# Nanobody variants against the archaeal protein GACE_1992

The surface this nanobody covers on GACE_1992, a UPF0147 protein from Archaea, is formed by two helical stretches and their adjoining loops. It mixes nonpolar side chains with asparagines and with charges of both signs. All structures and outcomes here are computed predictions, and none comes from a laboratory measurement.

Target sequence: MNEVLETLDRIIHDDSVPRNVRKTAGEIKEDLLAGGDISLKAASAISILEDLSADPNLPMHVRTMIWNLVSNLERLTVQ

Starting nanobody: EVQLVESGGGLVQPGGSLRLSCAASGFHFRYFYMSWVRQAPGKGLEWVAVISTDSDEIDYVDSVKGRFTISRDNAKKSLYLQMNSLRAEDTAVYYCARTFQFSISAPVSEHIVRGQGTLVTVSS

Co-folded model of the target and the binder:
Amino acid sequence: MNEVLETLDRIIHDDSVPRNVRKTAGEIKEDLLAGGDISLKAASAISILEDLSADPNLPMHVRTMIWNLVSNLERLTVQ
Amino acid sequence: EVQLVESGGGLVQPGGSLRLSCAASGFHFRYFYMSWVRQAPGKGLEWVAVISTDSDEIDYVDSVKGRFTISRDNAKKSLYLQMNSLRAEDTAVYYCARTFQFSISAPVSEHIVRGQGTLVTVSS
């Protein structure tokens, strides 16, 4: 959880990241902090992030940040 | 598979109106900025309008401001362009496109994810 929240915060506050990606990261963070079924929320977040990271127009450094976030989120899906 | 399918193009006289529609599928539509881009005969792609994920930010190229209105319906995964007071210089193939950022000042990327387009012809 802490690694996920830290990565989300880096994305949210990085002006080099596209606005829709920063907004999406903020929504994911709020959703996770609201509690509930964390494994289901993480799986939903992964699906959204994979759509964003697959777009060829996404800057490479942002794609790498998303891949790291997805990797951390996957740990939450097995709990 | 990502699909964007435009419709509503046609032949119209100057001063007339058309409404373009775009049906999106194969991706989480709500999380992408959407855009209309157009390509006039013999020219490159140019921005027409861009709309944010929840429609709270909208921008247009100066040549269409006051005449065109972009909108989206996230529940229907649809994008629209209402075009009023059409002029001959609006003649182009219009593409529904998705994008990451709210900016019309940069050139349109040749790799922009877009549909096959719908032809709008404005002629007497």

Residues are numbered sequentially along each chain, not by an antibody scheme. Each mutant is made from the baseline, the best design so far, and compared with it. The swaps lie in the nanobody's binding loops, CDR1, CDR2 and CDR3.

1. Phe27Arg changes a CDR1 residue that only grazes the target's Asp51. Predicted binding stays about the same, and the baseline stands. The arginine brushes target Ser47, while the binder's Arg98 gains a salt bridge to Asp51 and its His28 loses a backbone hydrogen bond to that residue. Position 27 seems peripheral.

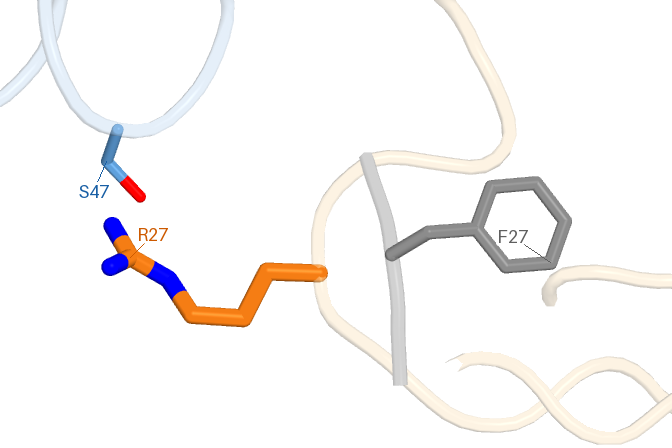
Phe27Arg near target Ser47, with the old binder laid onto the new pose, the old side chain gray, the new one orange and the target blue. Here and below, any dashes link polar atoms that lie close in one sampled model; a bond that most other predictions lack is treated as absent in the text.

2. His111Asn alters a CDR3 residue that makes a backbone hydrogen bond to the target's Asn57. The modelled interface improves, and this mutant becomes the baseline. Asparagine makes the same bond, so the contacts do not explain the gain, though a smaller side chain may sit more easily here.

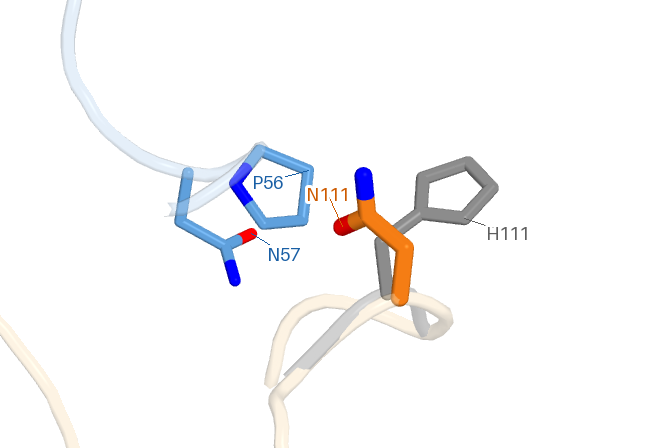
His111Asn beside target Pro56 and Asn57.

3. Phe100Tyr adds a hydroxyl to a CDR3 ring nestled among the target's Pro18, Asn20, Val21, Leu52, Asp55, Asn57 and Leu58. The mutant is expected to be a much weaker binder and is dropped. Tyrosine keeps Pro18, Asn57 and Leu58, reaches Pro59 and hydrogen bonds to the Asn57 backbone, but loses the rest. The polar hydroxyl probably suits the greasy spot at Val21 and Leu52 poorly, displacing the ring.

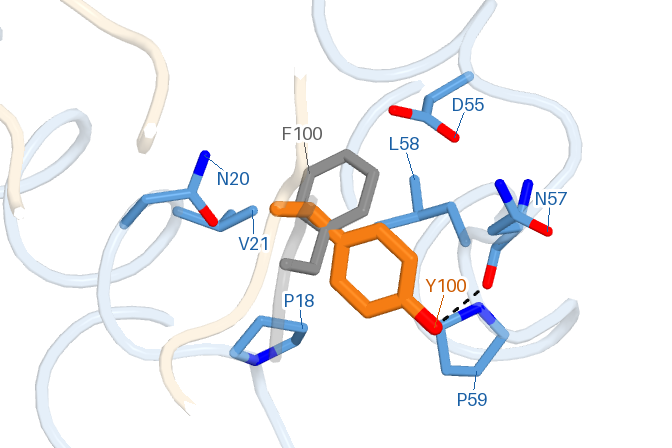
Phe100Tyr among target Pro18, Val21, Asn57, Leu58 and Pro59.

4. Phe100Ile puts a branched aliphatic side chain in place of the same ring, which spans target residues from Pro18 to Leu58. The prediction hardly moves, and phenylalanine stays. Isoleucine touches only the target's Leu52, Asp55 and Leu58, and binder Asn111 loses its backbone bond to target Asn57. Nonpolar contact with the leucines may be enough to compensate.

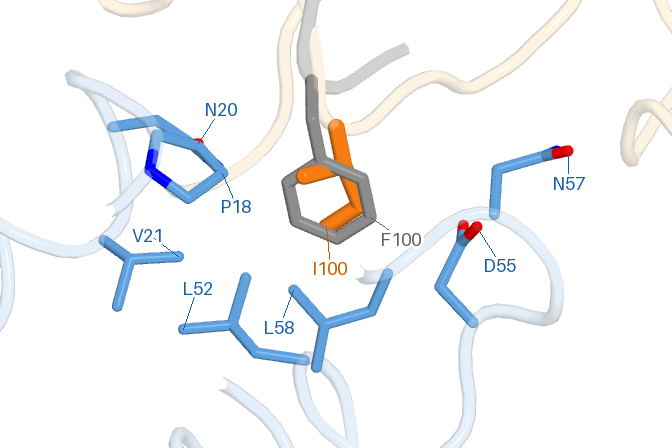
Phe100Ile with target Pro18, Val21, Leu52, Asp55 and Leu58.

5. Phe32Asp replaces a CDR1 ring that rests against the target's Asp51 and Leu52. The modelled interface deteriorates sharply, and the swap is discarded. The mutant cannot be placed reliably on the target, so its contacts are unknown. Removing a nonpolar surface while bringing a negative charge close to Asp51 is a plausible cause.

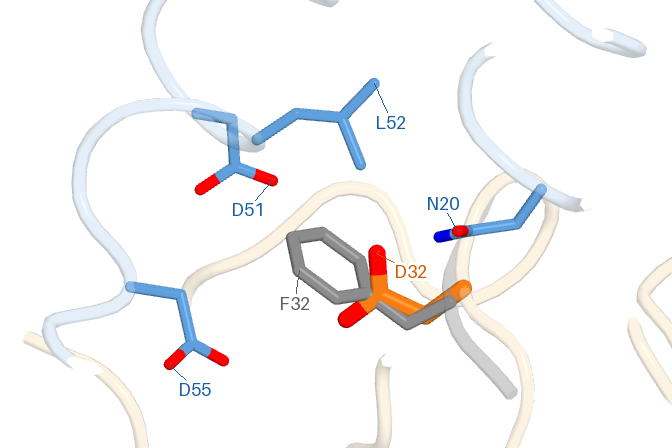
Phe32Asp with target Asn20, Asp51, Leu52 and Asp55.

6. Tyr31Leu changes a CDR1 residue that lies against the target's Thr24 and Ile48 and makes a backbone hydrogen bond to its Asn20. The swap is predicted to diminish binding, so tyrosine remains. Leucine keeps that bond and Ile48 but loses Thr24, and binder His28 loses its hydrogen bond to target Ser47. Leucine is probably too short to bridge both helices.

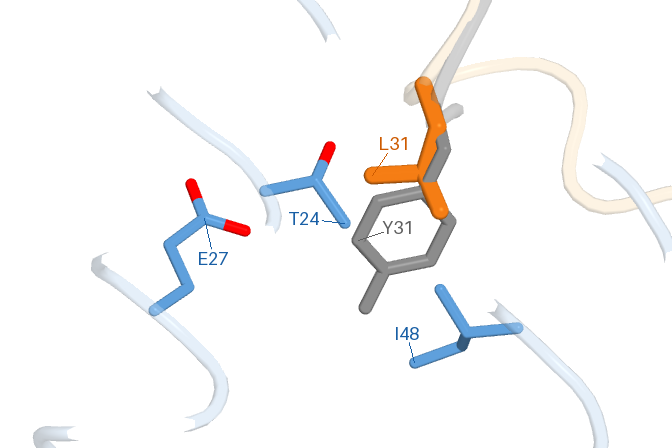
Tyr31Leu near target Thr24, Glu27 and Ile48.

7. Ser103Asp + Ser109Pro changes two CDR3 serines: Ser103 has no lasting contact with the target, while Ser109 hydrogen bonds to the target's Asn57. This mutant is expected to be a stronger binder, and both swaps carry forward. Pro109 now leans on Asn57, and Asp103 still has no steady partner. Proline may stiffen the loop in a useful shape, but neither swap can be credited alone.

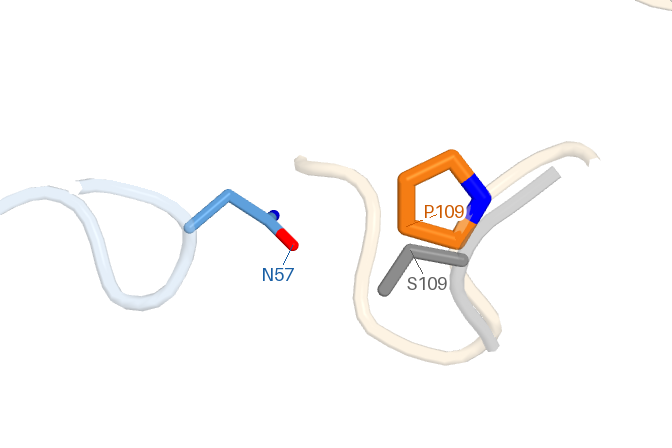
Ser109Pro beside target Asn57.

8. Arg98Asn replaces a CDR3 arginine that forms a salt bridge with the target's Asp55. Expected binding is essentially unchanged, and the baseline keeps arginine. Asparagine only skims Asp55, and binder His28 loses its hydrogen bond to target Ser47. The salt bridge may contribute little overall, as is common when water competes for the charges.

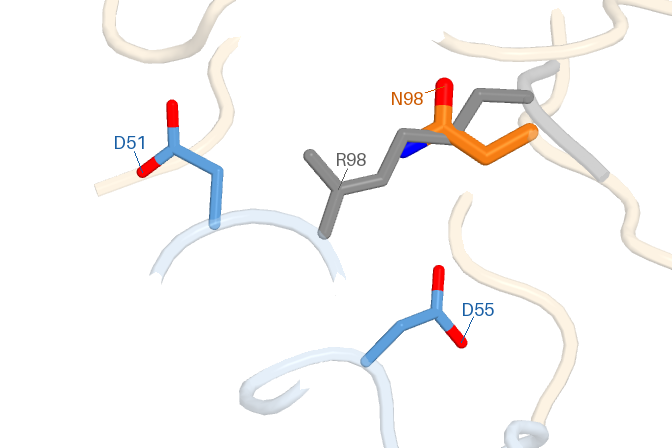
Arg98Asn near target Asp51 and Asp55.

9. Asn111Asp puts a negative charge on the CDR3 residue that makes a backbone hydrogen bond to target Asn57. The modelled interface holds level, and asparagine stays. The bond persists, as it did with histidine, which fits an interaction that depends little on the side chain.

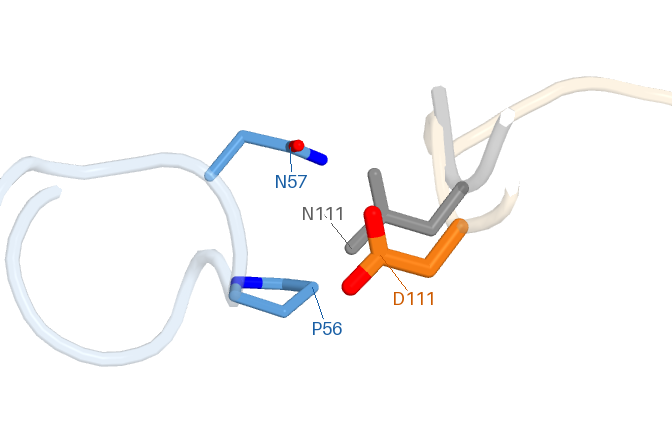
Asn111Asp beside target Pro56 and Asn57.

10. Phe100Leu exchanges the CDR3 ring, whose target partners include Val21 and Leu52, for a smaller nonpolar group. Binding is predicted to diminish, and the mutant is set aside. Leucine loses those two partners, keeps the others and adds a hydrogen bond between its backbone and that of target Asn20. Binder Tyr33 and Phe102 pick up target Arg19, and binder Gln101 meets target Pro18. Losing Leu52, which isoleucine retained, may outweigh these additions.

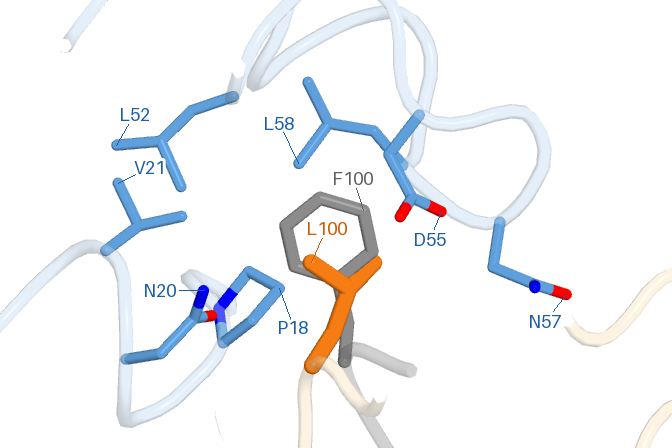
Phe100Leu among target Pro18, Asn20, Val21, Leu52 and Leu58.

11. Phe100Gly removes the side chain that reaches the target's Val21, Leu52 and Leu58. A far weaker binder is expected, and the baseline is kept. Glycine makes only glancing contact with target Pro18, Arg19, Asn20 and Asp55, and binder Arg98 loses its salt bridge. Binder Tyr33 gains contact with Arg19 and binder Asn111 gains a hydrogen bond to target Asn57, but these apparently cannot make up for a vacant nonpolar patch.

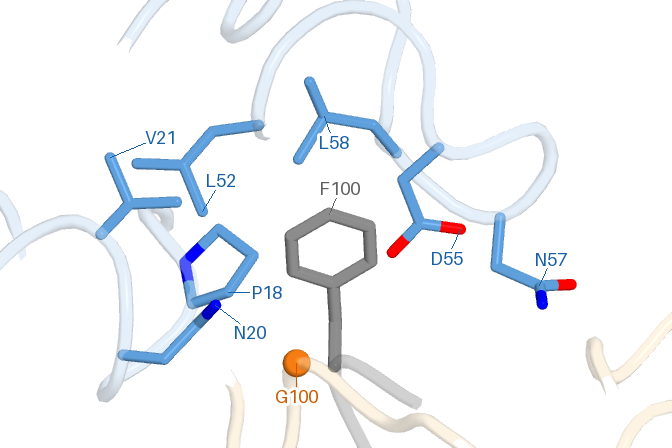
Phe100Gly with target Pro18, Asn20, Val21, Leu52 and Asp55.

12. His28Ile swaps a CDR1 histidine that sits against the target's Ser47, Ile48 and Asp51 and hydrogen bonds to Ser47 and Asp51. The modelled interface deteriorates badly, so histidine stays. Isoleucine retains only the Ile48 contact and a backbone hydrogen bond to Asp51. This partly polar stretch of helix probably needs a side chain that can both lie against it and hydrogen bond.

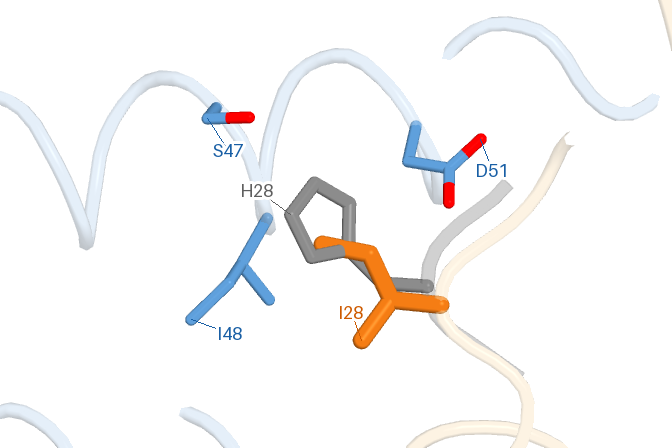
His28Ile against target Ser47, Ile48 and Asp51.

13. Ile112Asn makes a polar residue of a CDR3 isoleucine that just brushes the target's Asn57. Predicted binding is much as before, and the swap is not adopted. Asparagine touches Asn57 just as lightly. The binder's neighbouring Val113 loses contact with target Pro56, apparently at little cost.

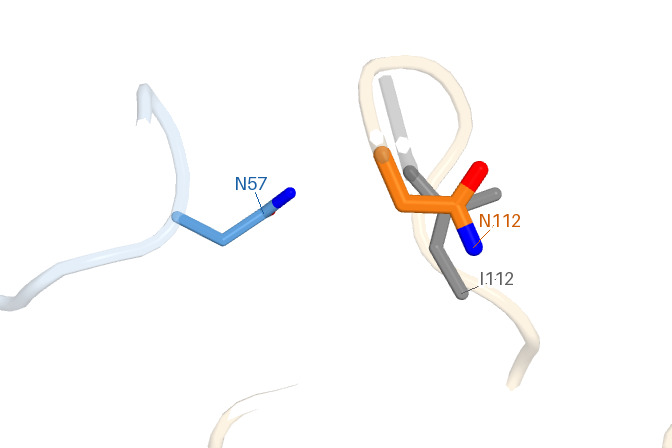
Ile112Asn near target Asn57.

14. Asp54Lys + Pro109Gly reverses a CDR2 charge paired with the target's Lys23 and replaces the CDR3 proline resting on its Asn57. Together the swaps are predicted to diminish binding greatly, and neither is kept. Lys54 pairs with target Glu27 instead, binder Glu57 takes up Lys23, and Gly109 has no stable contact. A positive charge near Lys23, a floppier CDR3 or both could be responsible.

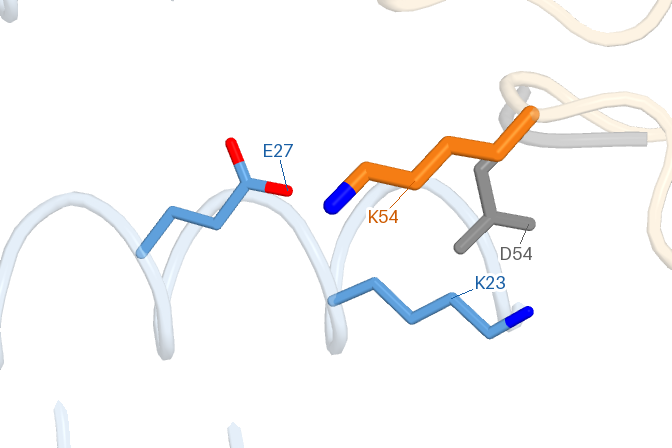
Asp54Lys with target Lys23 and Glu27.

15. Phe100Thr sets a small, branched, polar residue where the ring meets the target's Val21, Leu52, Leu58 and their neighbours. The modelled interface deteriorates steeply, leaving the baseline in place. Threonine contacts only target Pro18, Asn20 and Asp55. Binder Tyr33 gains target Arg19, while binder Asn111 loses its backbone bond to target Asn57. Threonine branches like isoleucine but likely lacks the nonpolar bulk to engage the leucines.

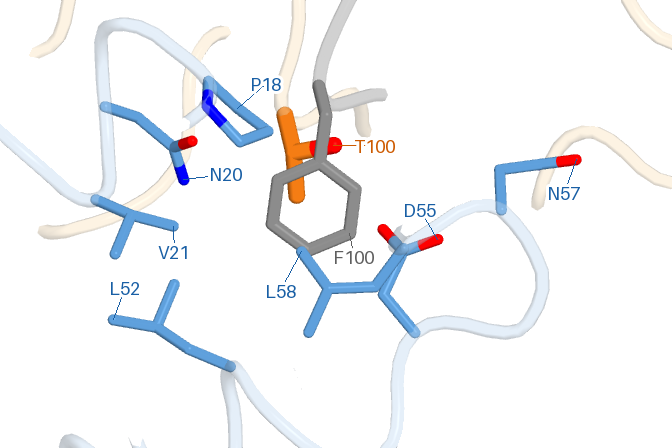
Phe100Thr among target Pro18, Asn20, Leu52, Asp55 and Leu58.

16. Tyr33Asp puts a short acidic side chain in place of a CDR1 ring that touches the target's Asn20. The swap is predicted to boost binding and joins the baseline. Aspartate still touches Asn20, and binder Asn111 gains a hydrogen bond to target Asn57. The negative charge may suit the target's nearby Arg19, although no salt bridge between them appears.

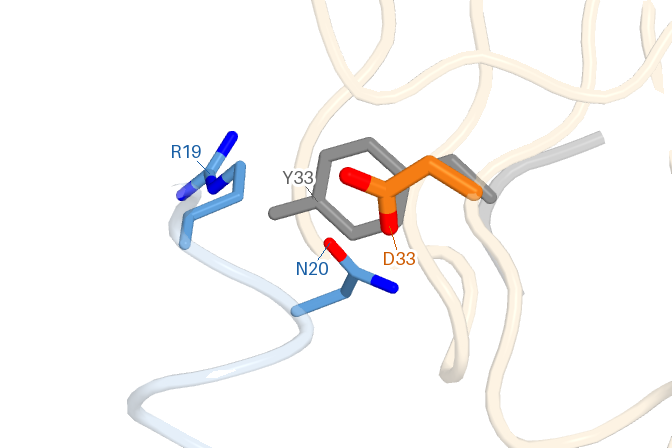
Tyr33Asp beside target Arg19 and Asn20.

17. Arg30Lys exchanges one positive residue for another in CDR1, where arginine forms a salt bridge with the target's Glu27. The mutant is expected to bind about equally well, and arginine is retained. Lysine finds no steady partner, which suggests that this salt bridge adds little.

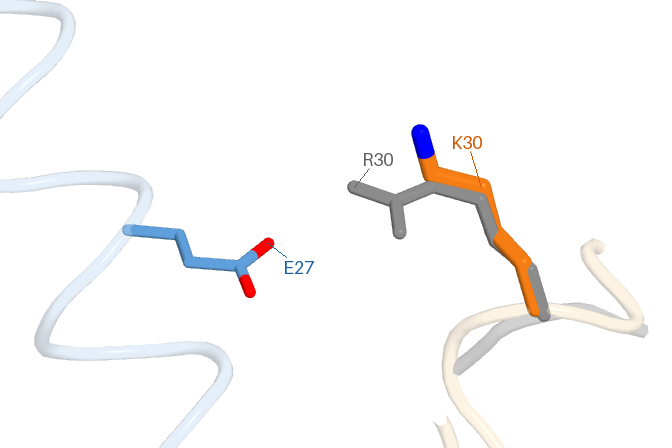
Arg30Lys near target Glu27.

18. Asp33His + Phe100Pro changes both the CDR1 aspartate against the target's Asn20 and the CDR3 ring on its Val21, Leu52 and Leu58 patch. The result is expected to be a much weaker binder and is dropped. Histidine keeps Asn20, but proline touches only target Asp55 and Asn57. Leaving the patch would fit the other results at position 100, though the histidine's share cannot be separated.

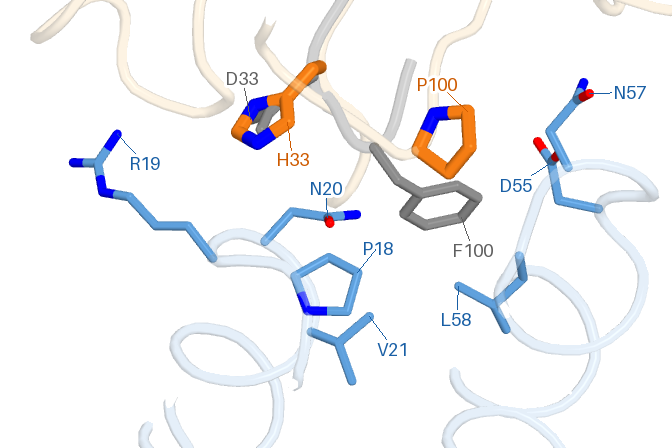
Asp33His + Phe100Pro with target Arg19, Asn20, Val21, Asp55, Asn57 and Leu58.

19. Ile112Val trims a carbon from the CDR3 side chain that lightly touches target Asn57. The modelled interface shows no real change, and the baseline stands. Valine makes the same faint contact, so this position seems tolerant of changes in both size and polarity.

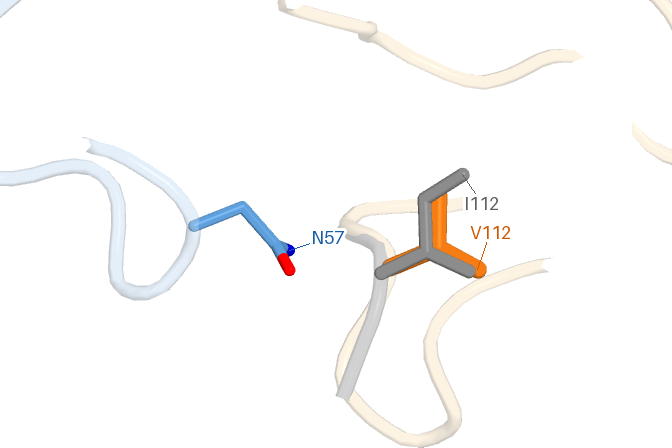
Ile112Val near target Asn57.

The best design overall is mutant 16, which carries Tyr33Asp + Ser103Asp + Ser109Pro + His111Asn. It is expected to be a much stronger binder than the starting nanobody, and its interface is predicted with confidence.

Final nanobody: EVQLVESGGGLVQPGGSLRLSCAASGFHFRYFDMSWVRQAPGKGLEWVAVISTDSDEIDYVDSVKGRFTISRDNAKKSLYLQMNSLRAEDTAVYYCARTFQFDISAPVPENIVRGQGTLVTVSS

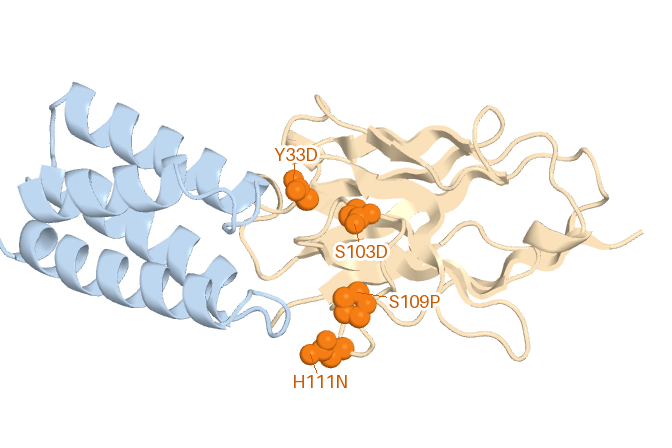
The whole final complex, with the target pale blue, the binder pale orange and the side chains that differ from the start as orange spheres.

For this target, the predictions favor a sizeable nonpolar side chain at binder position 100 that reaches the target's Leu52 and Leu58. Phenylalanine does this, and isoleucine matches it on an early baseline. In CDR1 they favor histidine at 28 to hydrogen bond with target Asp51, tyrosine at 31 to span target Thr24 and Ile48, and phenylalanine at 32 against target Asp51 and Leu52.

Around that core, the favored design turns acidic residues toward the target's basic ones. Binder Asp54 and Asp56 pair with target Lys23, binder Glu57 pairs with target Arg19, and binder Asp33 sits by target Asn20. Along the target's Asn57 loop, the predictions prefer asparagine or aspartate to histidine at binder position 111, and favor proline at 109 in combination with aspartate at 103. Binder positions 27, 30, 98 and 112 tolerate the swaps tried, even when a salt bridge is lost.

The predictions argue against leucine and especially against tiny or hydroxyl-bearing residues at 100, and against aspartate at 32 or aliphatic replacements at 28 and 31. They also disfavor lysine at 54 combined with glycine at 109, and histidine at 33 combined with proline at 100.